# Recognizing a Charged Loop and a Nonpolar Patch on a HicA Toxin

A surface that sets charged groups beside nonpolar ones poses a double problem: a binder must cover the hydrocarbon without stranding the charges away from water or a partner. The target here, a HicA family toxin from a type II toxin-antitoxin system of Pseudomonadota, presented such a surface to a 74-residue minibinder. All structures and binding outcomes described below were computed predictions rather than measurements.

Target sequence: MGNIPVLKPREVVALLEILGFTEIRQRGSHKQFRHPDGRCTTVPFHAGRDISPVLLRQIAKDIGMTVGELLKFLV

Starting binder: GESEEERRERERRDARKMLVSLMKLVKMAKGNAEAERLGRELRRAYARFRRGEISYEEFVRLYREYERRVIRLP

This is the structural model for those sequences.
Amino acid sequence: MGNIPVLKPREVVALLEILGFTEIRQRGSHKQFRHPDGRCTTVPFHAGRDISPVLLRQIAKDIGMTVGELLKFLV
Amino acid sequence: GESEEERRERERRDARKMLVSLMKLVKMAKGNAEAERLGRELRRAYARFRRGEISYEEFVRLYREYERRVIRLP
Repeated sequence: MGNIPVLKPREVVALLEILGFTEIRQRGSHKQFRHPDGRCTTVPFHAGRDISPVLLRQIAKDIGMTVGELLKFLV
Repeated sequence: GESEEERRERERRDARKMLVSLMKLVKMAKGNAEAERLGRELRRAYARFRRGEISYEEFVRLYREYERRVIRLP
């Protein structure tokens, strides 16, 4: 049962920071992240809106990981 | 754009950030001998990059390989 959780934007940002990403800009409610190795992804950061499993999968893909690998860093 | 010297400076900064990033992942795998070995290997690769013995692109490839291997450890 490989269910993908619904995460808060802050939780996704924390995962990205553990993996070496930093926010380089915000465009509207979207925060853009970059890793020194060139990987980039974007996180919608709306109060009261969670990050859907579909979006989490896309974020994982953007950074070259599976969701399972990414979730190992969830505190 | 970016001058050649500016590019070299950025690459040095980015390579150091990648090394720090891997060290953090290794710390999270505390006590895992393979993770610790990969961390030491990347530190050696960083020294080689700084001496001009390997390219920035080769350092990035090693970083990405070692990152994947650390992430996949039990």

The binder's first and third helices lay across the target's Pro36 and Asp37 loop, the flanking His35 and Arg39, and a nonpolar patch including Ile18, Met65 and Phe73. Each variant was made from the best design so far.

## The rims of the site

The first variant was Lys17Ile/Ile71Asn/Arg72Tyr. Binder Lys17, in helix 1, had rested on target Pro36. In helix 3, Ile71 had touched target Met65, Glu69 and Phe73, its backbone hydrogen-bonded to Lys72, while Arg72 had formed a salt bridge with target Glu69. With these substitutions, the complex was predicted to be far less stable. No reliable pose emerged, though losing both a nonpolar contact and an ion pair was a plausible cause.

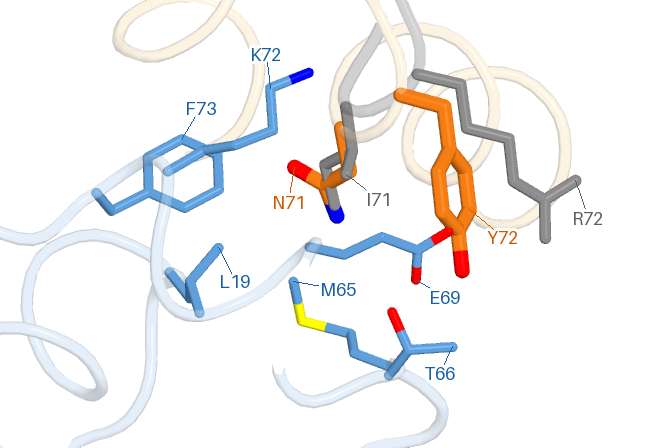
Ile71Asn/Arg72Tyr laid onto the earlier pose near target Met65, Glu69 and Phe73, with old side chains gray, new ones orange and target residues blue. Each close-up shows one of several predicted models, with close polar atoms joined by dashes; the description keeps to bonds found in a majority of the models.

Lys17Glu/Tyr63Phe reversed the charge beside target Pro36 and removed the hydroxyl from binder Tyr63, which had touched target His35 and Asp37 and hydrogen-bonded to the histidine. Compared with the starting design, the pair produced far looser predicted binding. The binder could not be placed with confidence, and either change might have been responsible.

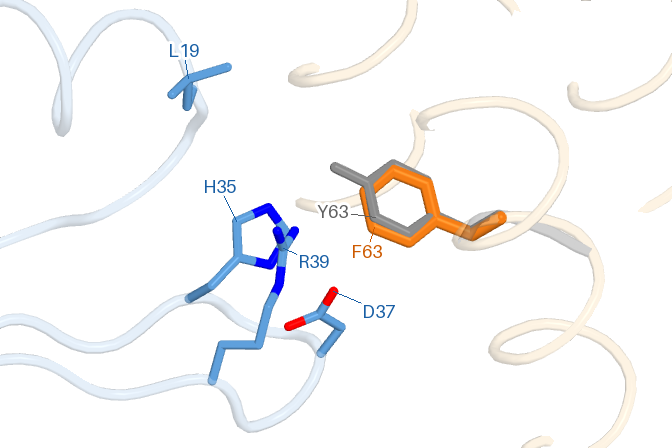
Tyr63Phe laid onto the earlier pose beside target His35, Asp37 and Arg39.

Lys17Glu/Ile71Trp was evaluated next, again altering the contacts with target Pro36 and the patch around Met65. This binder was predicted to bind more weakly than the start. It adopted a different pose, with Glu17 paired to target Arg49 and Trp71 among target Arg25, Gln26, Arg27 and their neighbors, suggesting that the original site suited the pair poorly.

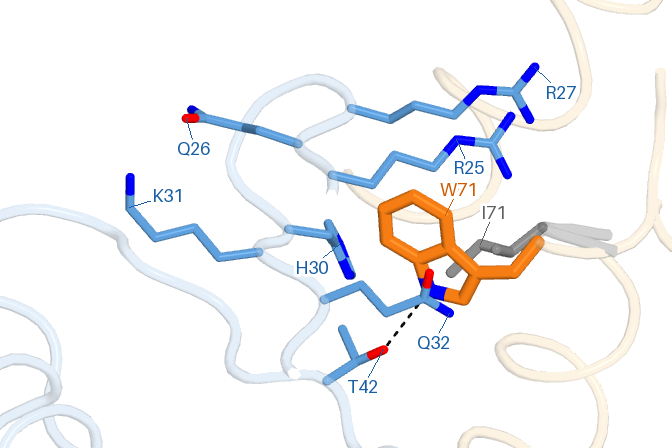
Ile71Trp near target Arg25, Gln26, Arg27 and Thr42, with the old binder laid onto the new pose.

## Around the target's loop and Arg39

Lys17Gln/Glu67Trp replaced the same lysine and a helix 3 glutamate that had paired with target Arg39 while lying near the like-charged Asp37. This variant was a far stronger binder in the prediction and became the best design so far. Gln17 kept the contact with target Pro36, and Trp67 lay against target Leu19, Arg39 and Met65, although binder Ile71 lost touch with target Glu69. Burying an indole and relieving repulsion may have outweighed the lost salt bridge, but neither substitution was tested alone.

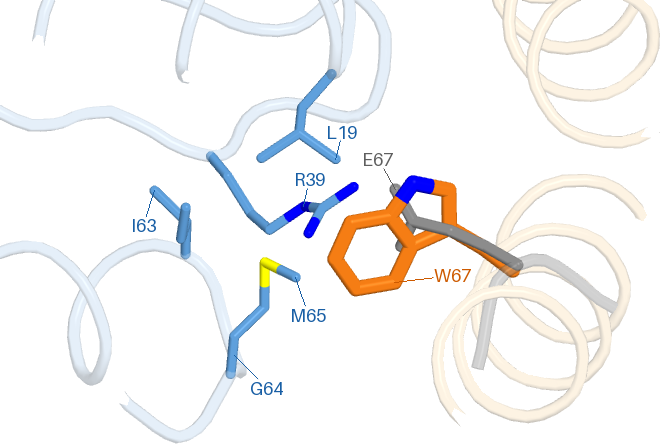
Glu67Trp beside target Leu19, Arg39 and Met65.

Asp14His/Gln17Arg/Leu25Phe altered helix 1, where Asp14 now paired with target Arg34, Asp14 and Gln17 touched target Pro36, and Leu25 met target Phe73. Once the binder acquired these changes, the modelled complex was far less stable, with no dependable pose. Repulsion between the new arginine and target Arg34, or crowding by phenylalanine, could have contributed.

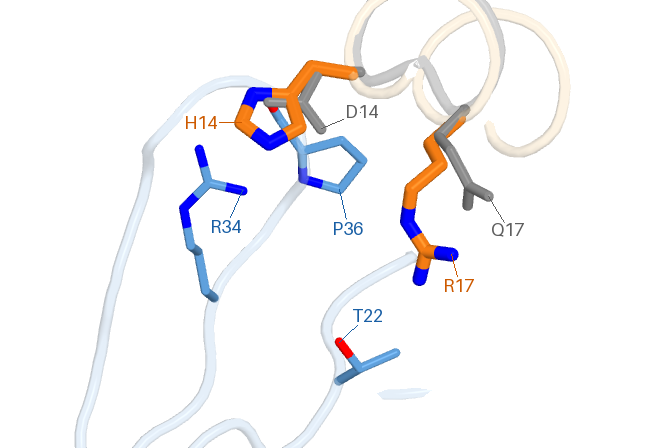
Asp14His/Gln17Arg laid onto the earlier pose near target Thr22, Arg34 and Pro36.

Asp14Asn/Arg64Pro neutralized the partner of target Arg34 and replaced a helix 3 arginine that had held target Asp37 by a salt bridge and a hydrogen bond to its backbone. Relative to the best design so far, this gave much looser computed binding. Asn14 only grazed target Pro36, Pro64 made no lasting contact, and binder Tyr63 lost its hydrogen bond to target His35. Proline, which lacks an amide hydrogen, may also have disturbed the helix.

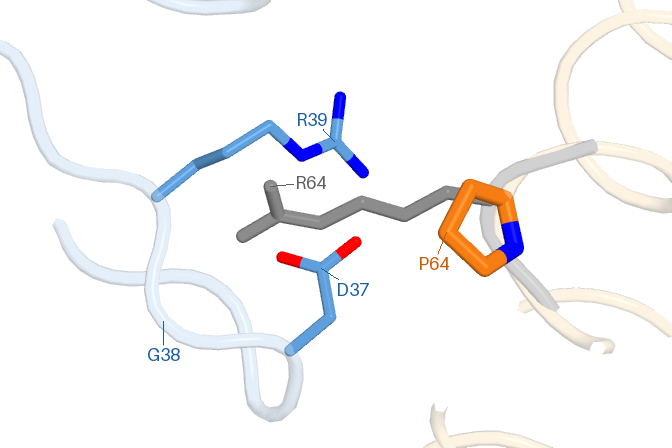
Arg64Pro opposite target Asp37, Gly38 and Arg39.

Gln17Phe/Tyr63Arg was evaluated at the positions touching target Pro36 and target His35 and Asp37, respectively. This binder was expected to bind far more weakly, and its placement was uncertain. A flexible cation may have been a poor replacement for a ring so near target Arg39, though the phenylalanine could not be excluded as a cause.

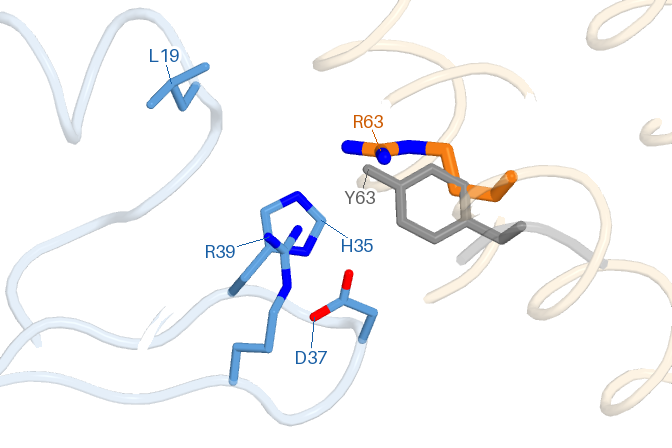
Tyr63Arg near target His35, Asp37 and Arg39.

## The binder's framework and its contact face

Arg13Glu/Leu42Met changed residues in helices 1 and 2 that had made no persistent contact with the target. The variant was a stronger predicted binder, and both substitutions were carried forward. Neither new residue engaged the target, and binder Ile71 lost its backbone hydrogen bond to target Lys72, so the contacts did not explain the gain.

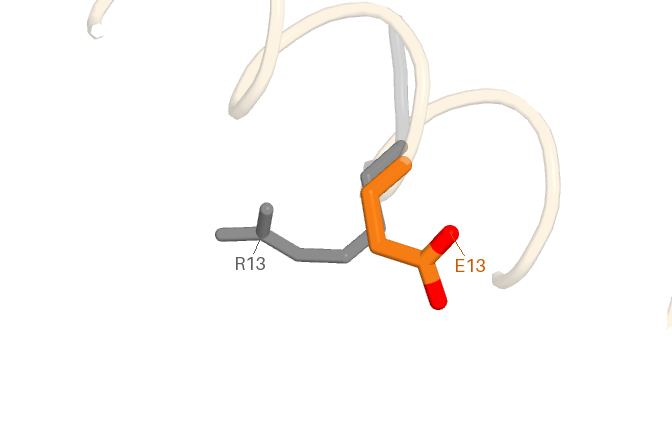
Arg13Glu, with no target residue close enough to be drawn.

Met18Val/Arg64Tyr replaced a helix 1 methionine lying over target Pro36 and Asp37, along with the arginine bound to that aspartate. With this pair in place, the complex was predicted to be far less stable. No trustworthy pose was found, but valine's shorter reach and tyrosine's lack of charge could both have loosened the hold on the loop.

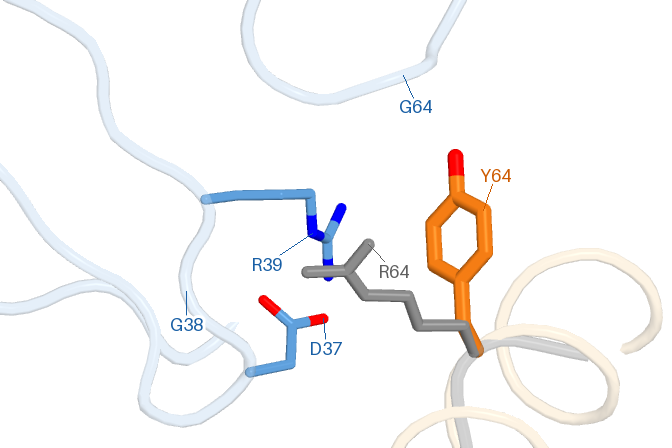
Arg64Tyr near target Asp37, Gly38 and Arg39.

Asp14Ala/Ile71Gln removed the carboxylate paired with target Arg34 and the isoleucine resting on target Met65, Glu69 and Phe73. Against the best design so far, it produced far looser modelled binding and no well-defined arrangement. Like asparagine earlier, glutamine may have been too polar for this patch, although neither was examined separately.

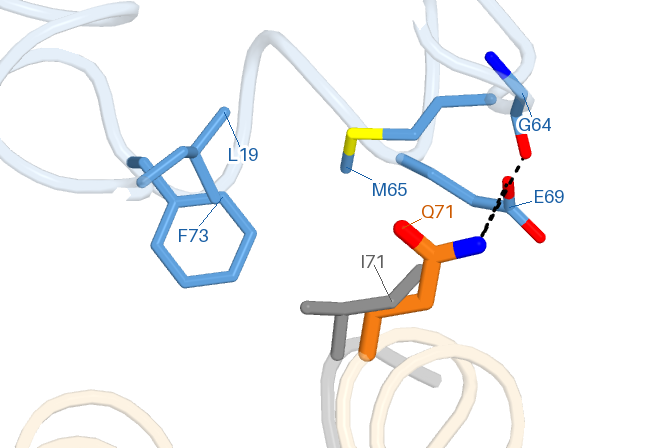
Ile71Gln near target Met65, Glu69 and Phe73.

Leu25Ile/Arg64Glu was then evaluated, reshaping a leucine that now touched target Ile18 and reversing the charge facing target Asp37. This binder was predicted to bind far more weakly. Its pose was unresolved, but exchanging an ion pair for two adjacent carboxylates was a likely penalty.

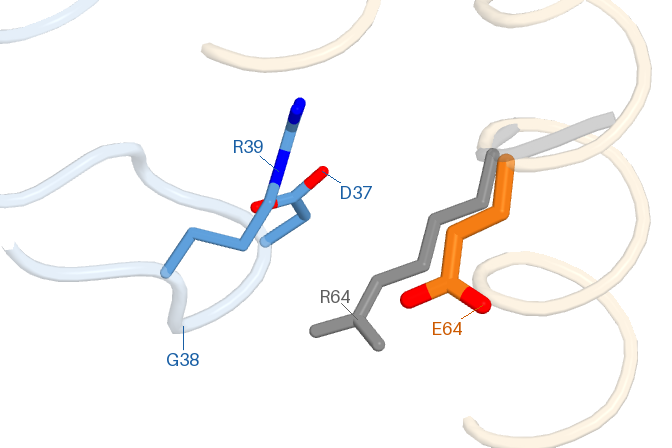
Arg64Glu laid onto the earlier pose beside target Asp37, Gly38 and Arg39.

Arg8Glu/Asp14Leu/Tyr46Glu combined two positions lacking stable target contacts, in helices 1 and 2, with the aspartate that had met target Arg34 and Pro36. This variant was a stronger binder by prediction and became the best design so far. Leu14 gave up the salt bridge but still lay against target Pro36. Leucine may have suited the proline ring better than the polar or small residues tried there, though the added glutamates could also have accounted for the gain.

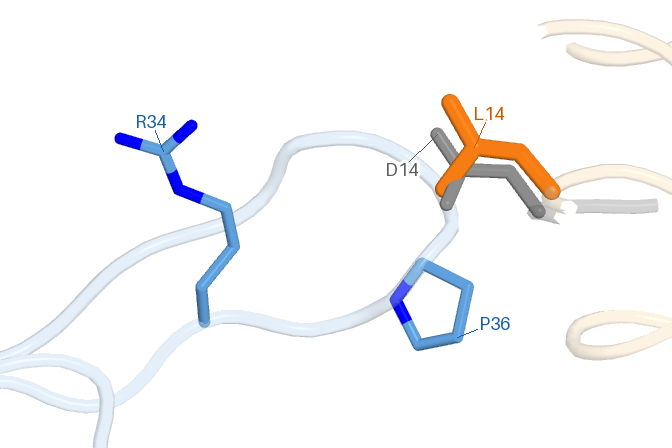
Asp14Leu beside target Arg34 and Pro36.

## Along the third helix

Arg68Thr/Ile71Tyr replaced an arginine hydrogen-bonded to the backbone of target Gly64 and the isoleucine on target Met65, Glu69 and Phe73. When the binder took on both, the computed complex was far less stable. Thr68 had no consistent partner, while Tyr71 kept the isoleucine's packing partners and hydrogen-bonded to target Gly64 and Glu69. Binder Ser21 gained a hydrogen bond to target His35, but binder Arg64 lost its bond to the backbone of target Asp37 and pressed against target Arg39. The new bonds apparently did not repay these disturbances.

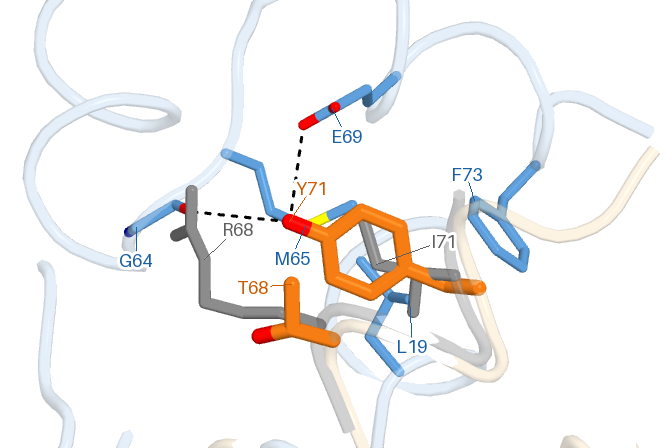
Arg68Thr/Ile71Tyr near target Gly64, Met65, Glu69 and Phe73.

Tyr56Phe/Tyr63Phe removed two hydroxyls. Binder Tyr56 had only brushed target Pro36, and Tyr63 lay on target His35 and Asp37, by now without its hydrogen bond. Compared with the best design so far, the change gave far looser predicted binding. Phe56 made no regular contact, Phe63 kept the same neighbors, and binder Ser21 gained a hydrogen bond to target His35. These contacts did not account for so large a loss.

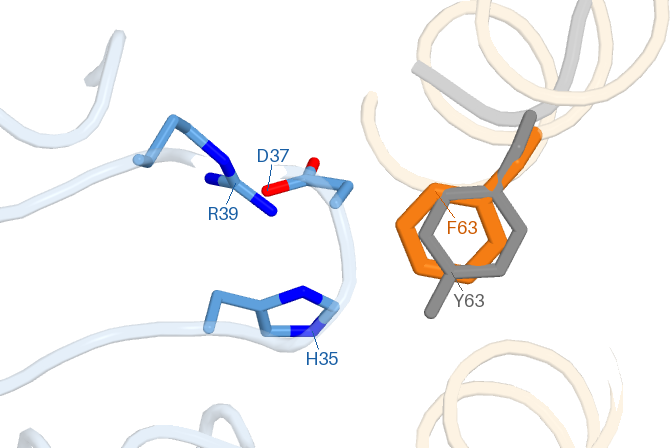
Tyr63Phe against target His35, Asp37 and Arg39.

Leu25Met/Val60Arg was evaluated where the leucine had come to touch target Ile18 and Leu19 and the valine had just reached target Asp37. This binder was expected to bind more weakly. Met25 only skimmed the nonpolar pair. Arg60 hydrogen-bonded to the backbone of target Asp37, while binder Arg64 lost that bond and met target Arg39, and binder Ile71 lost contact with target Glu69. The new arginine thus seemed to displace an existing interaction as packing loosened.

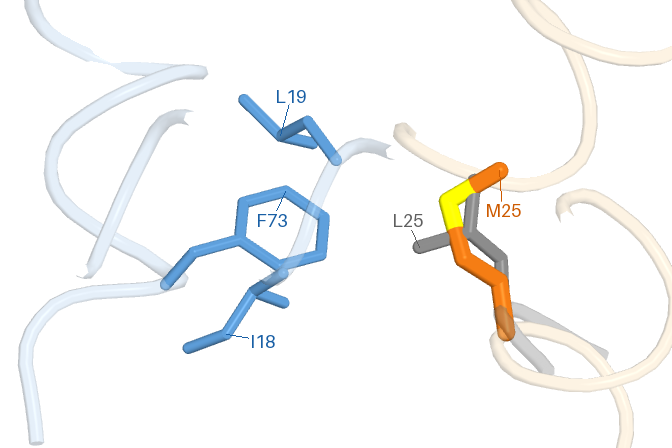
Leu25Met beside target Ile18, Leu19 and Phe73.

Val60Lys/Tyr63Thr changed the same valine and the ring covering target His35 and Asp37. The variant was a far weaker binder in the model. Its pose changed, and neither new residue held a target contact, perhaps because threonine was too small to fill the ring's place.

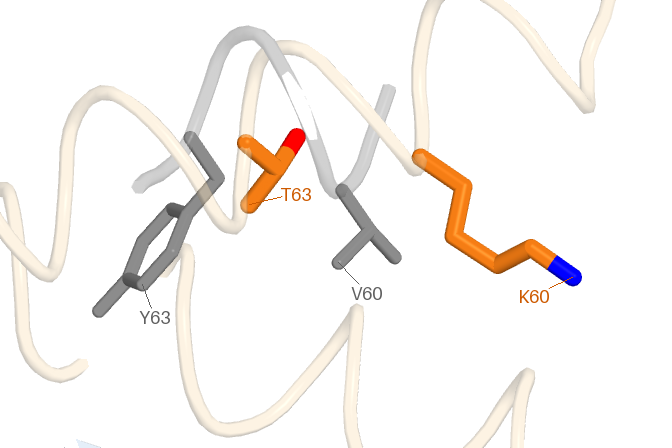
Val60Lys/Tyr63Thr, with the old binder laid onto the new pose and no target residue close enough to be drawn.

## The interface as a whole

The best design overall carried Arg8Glu/Arg13Glu/Asp14Leu/Lys17Gln/Leu42Met/Tyr46Glu/Glu67Trp. It had a confidently modelled interface and was predicted to bind far more strongly than the start.

Final binder: GESEEEREERERELARQMLVSLMKLVKMAKGNAEAERLGREMRRAEARFRRGEISYEEFVRLYREYWRRVIRLP

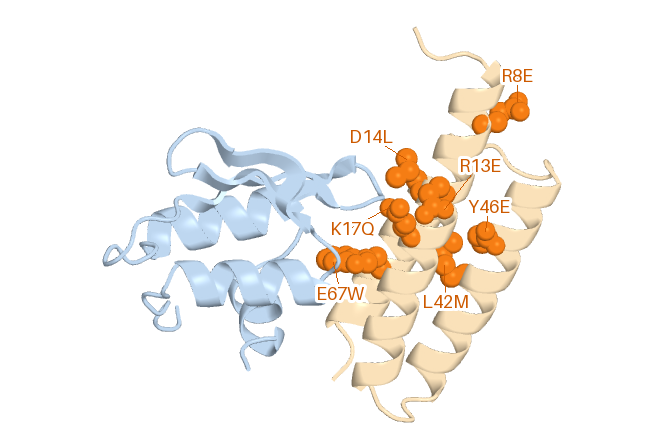
The final complex, with the target pale blue, the binder pale orange and side chains that differ from the start as orange spheres.

The predictions favored nonpolar coverage of the target's patch: leucine at binder position 25, methionine at 28 (never varied), tryptophan at 67 and isoleucine at 71. Around the target's loop they favored binder Leu14, a neutral Gln17, Met18 and Tyr63. Arginines supplied the main polar links, with binder Arg64 holding target Asp37, Arg68 the backbone of target Gly64, and Arg72 target Glu69.

They disfavored variants with amide or bulky aromatic side chains at binder position 71, added cations at 60, or any tested replacement of Leu25, Tyr63 or Arg64. Because substitutions always came in groups, these preferences remained inferences. Taken together, they suggested that some salt bridges could be traded for nonpolar contact, while the one to target Asp37 was best kept.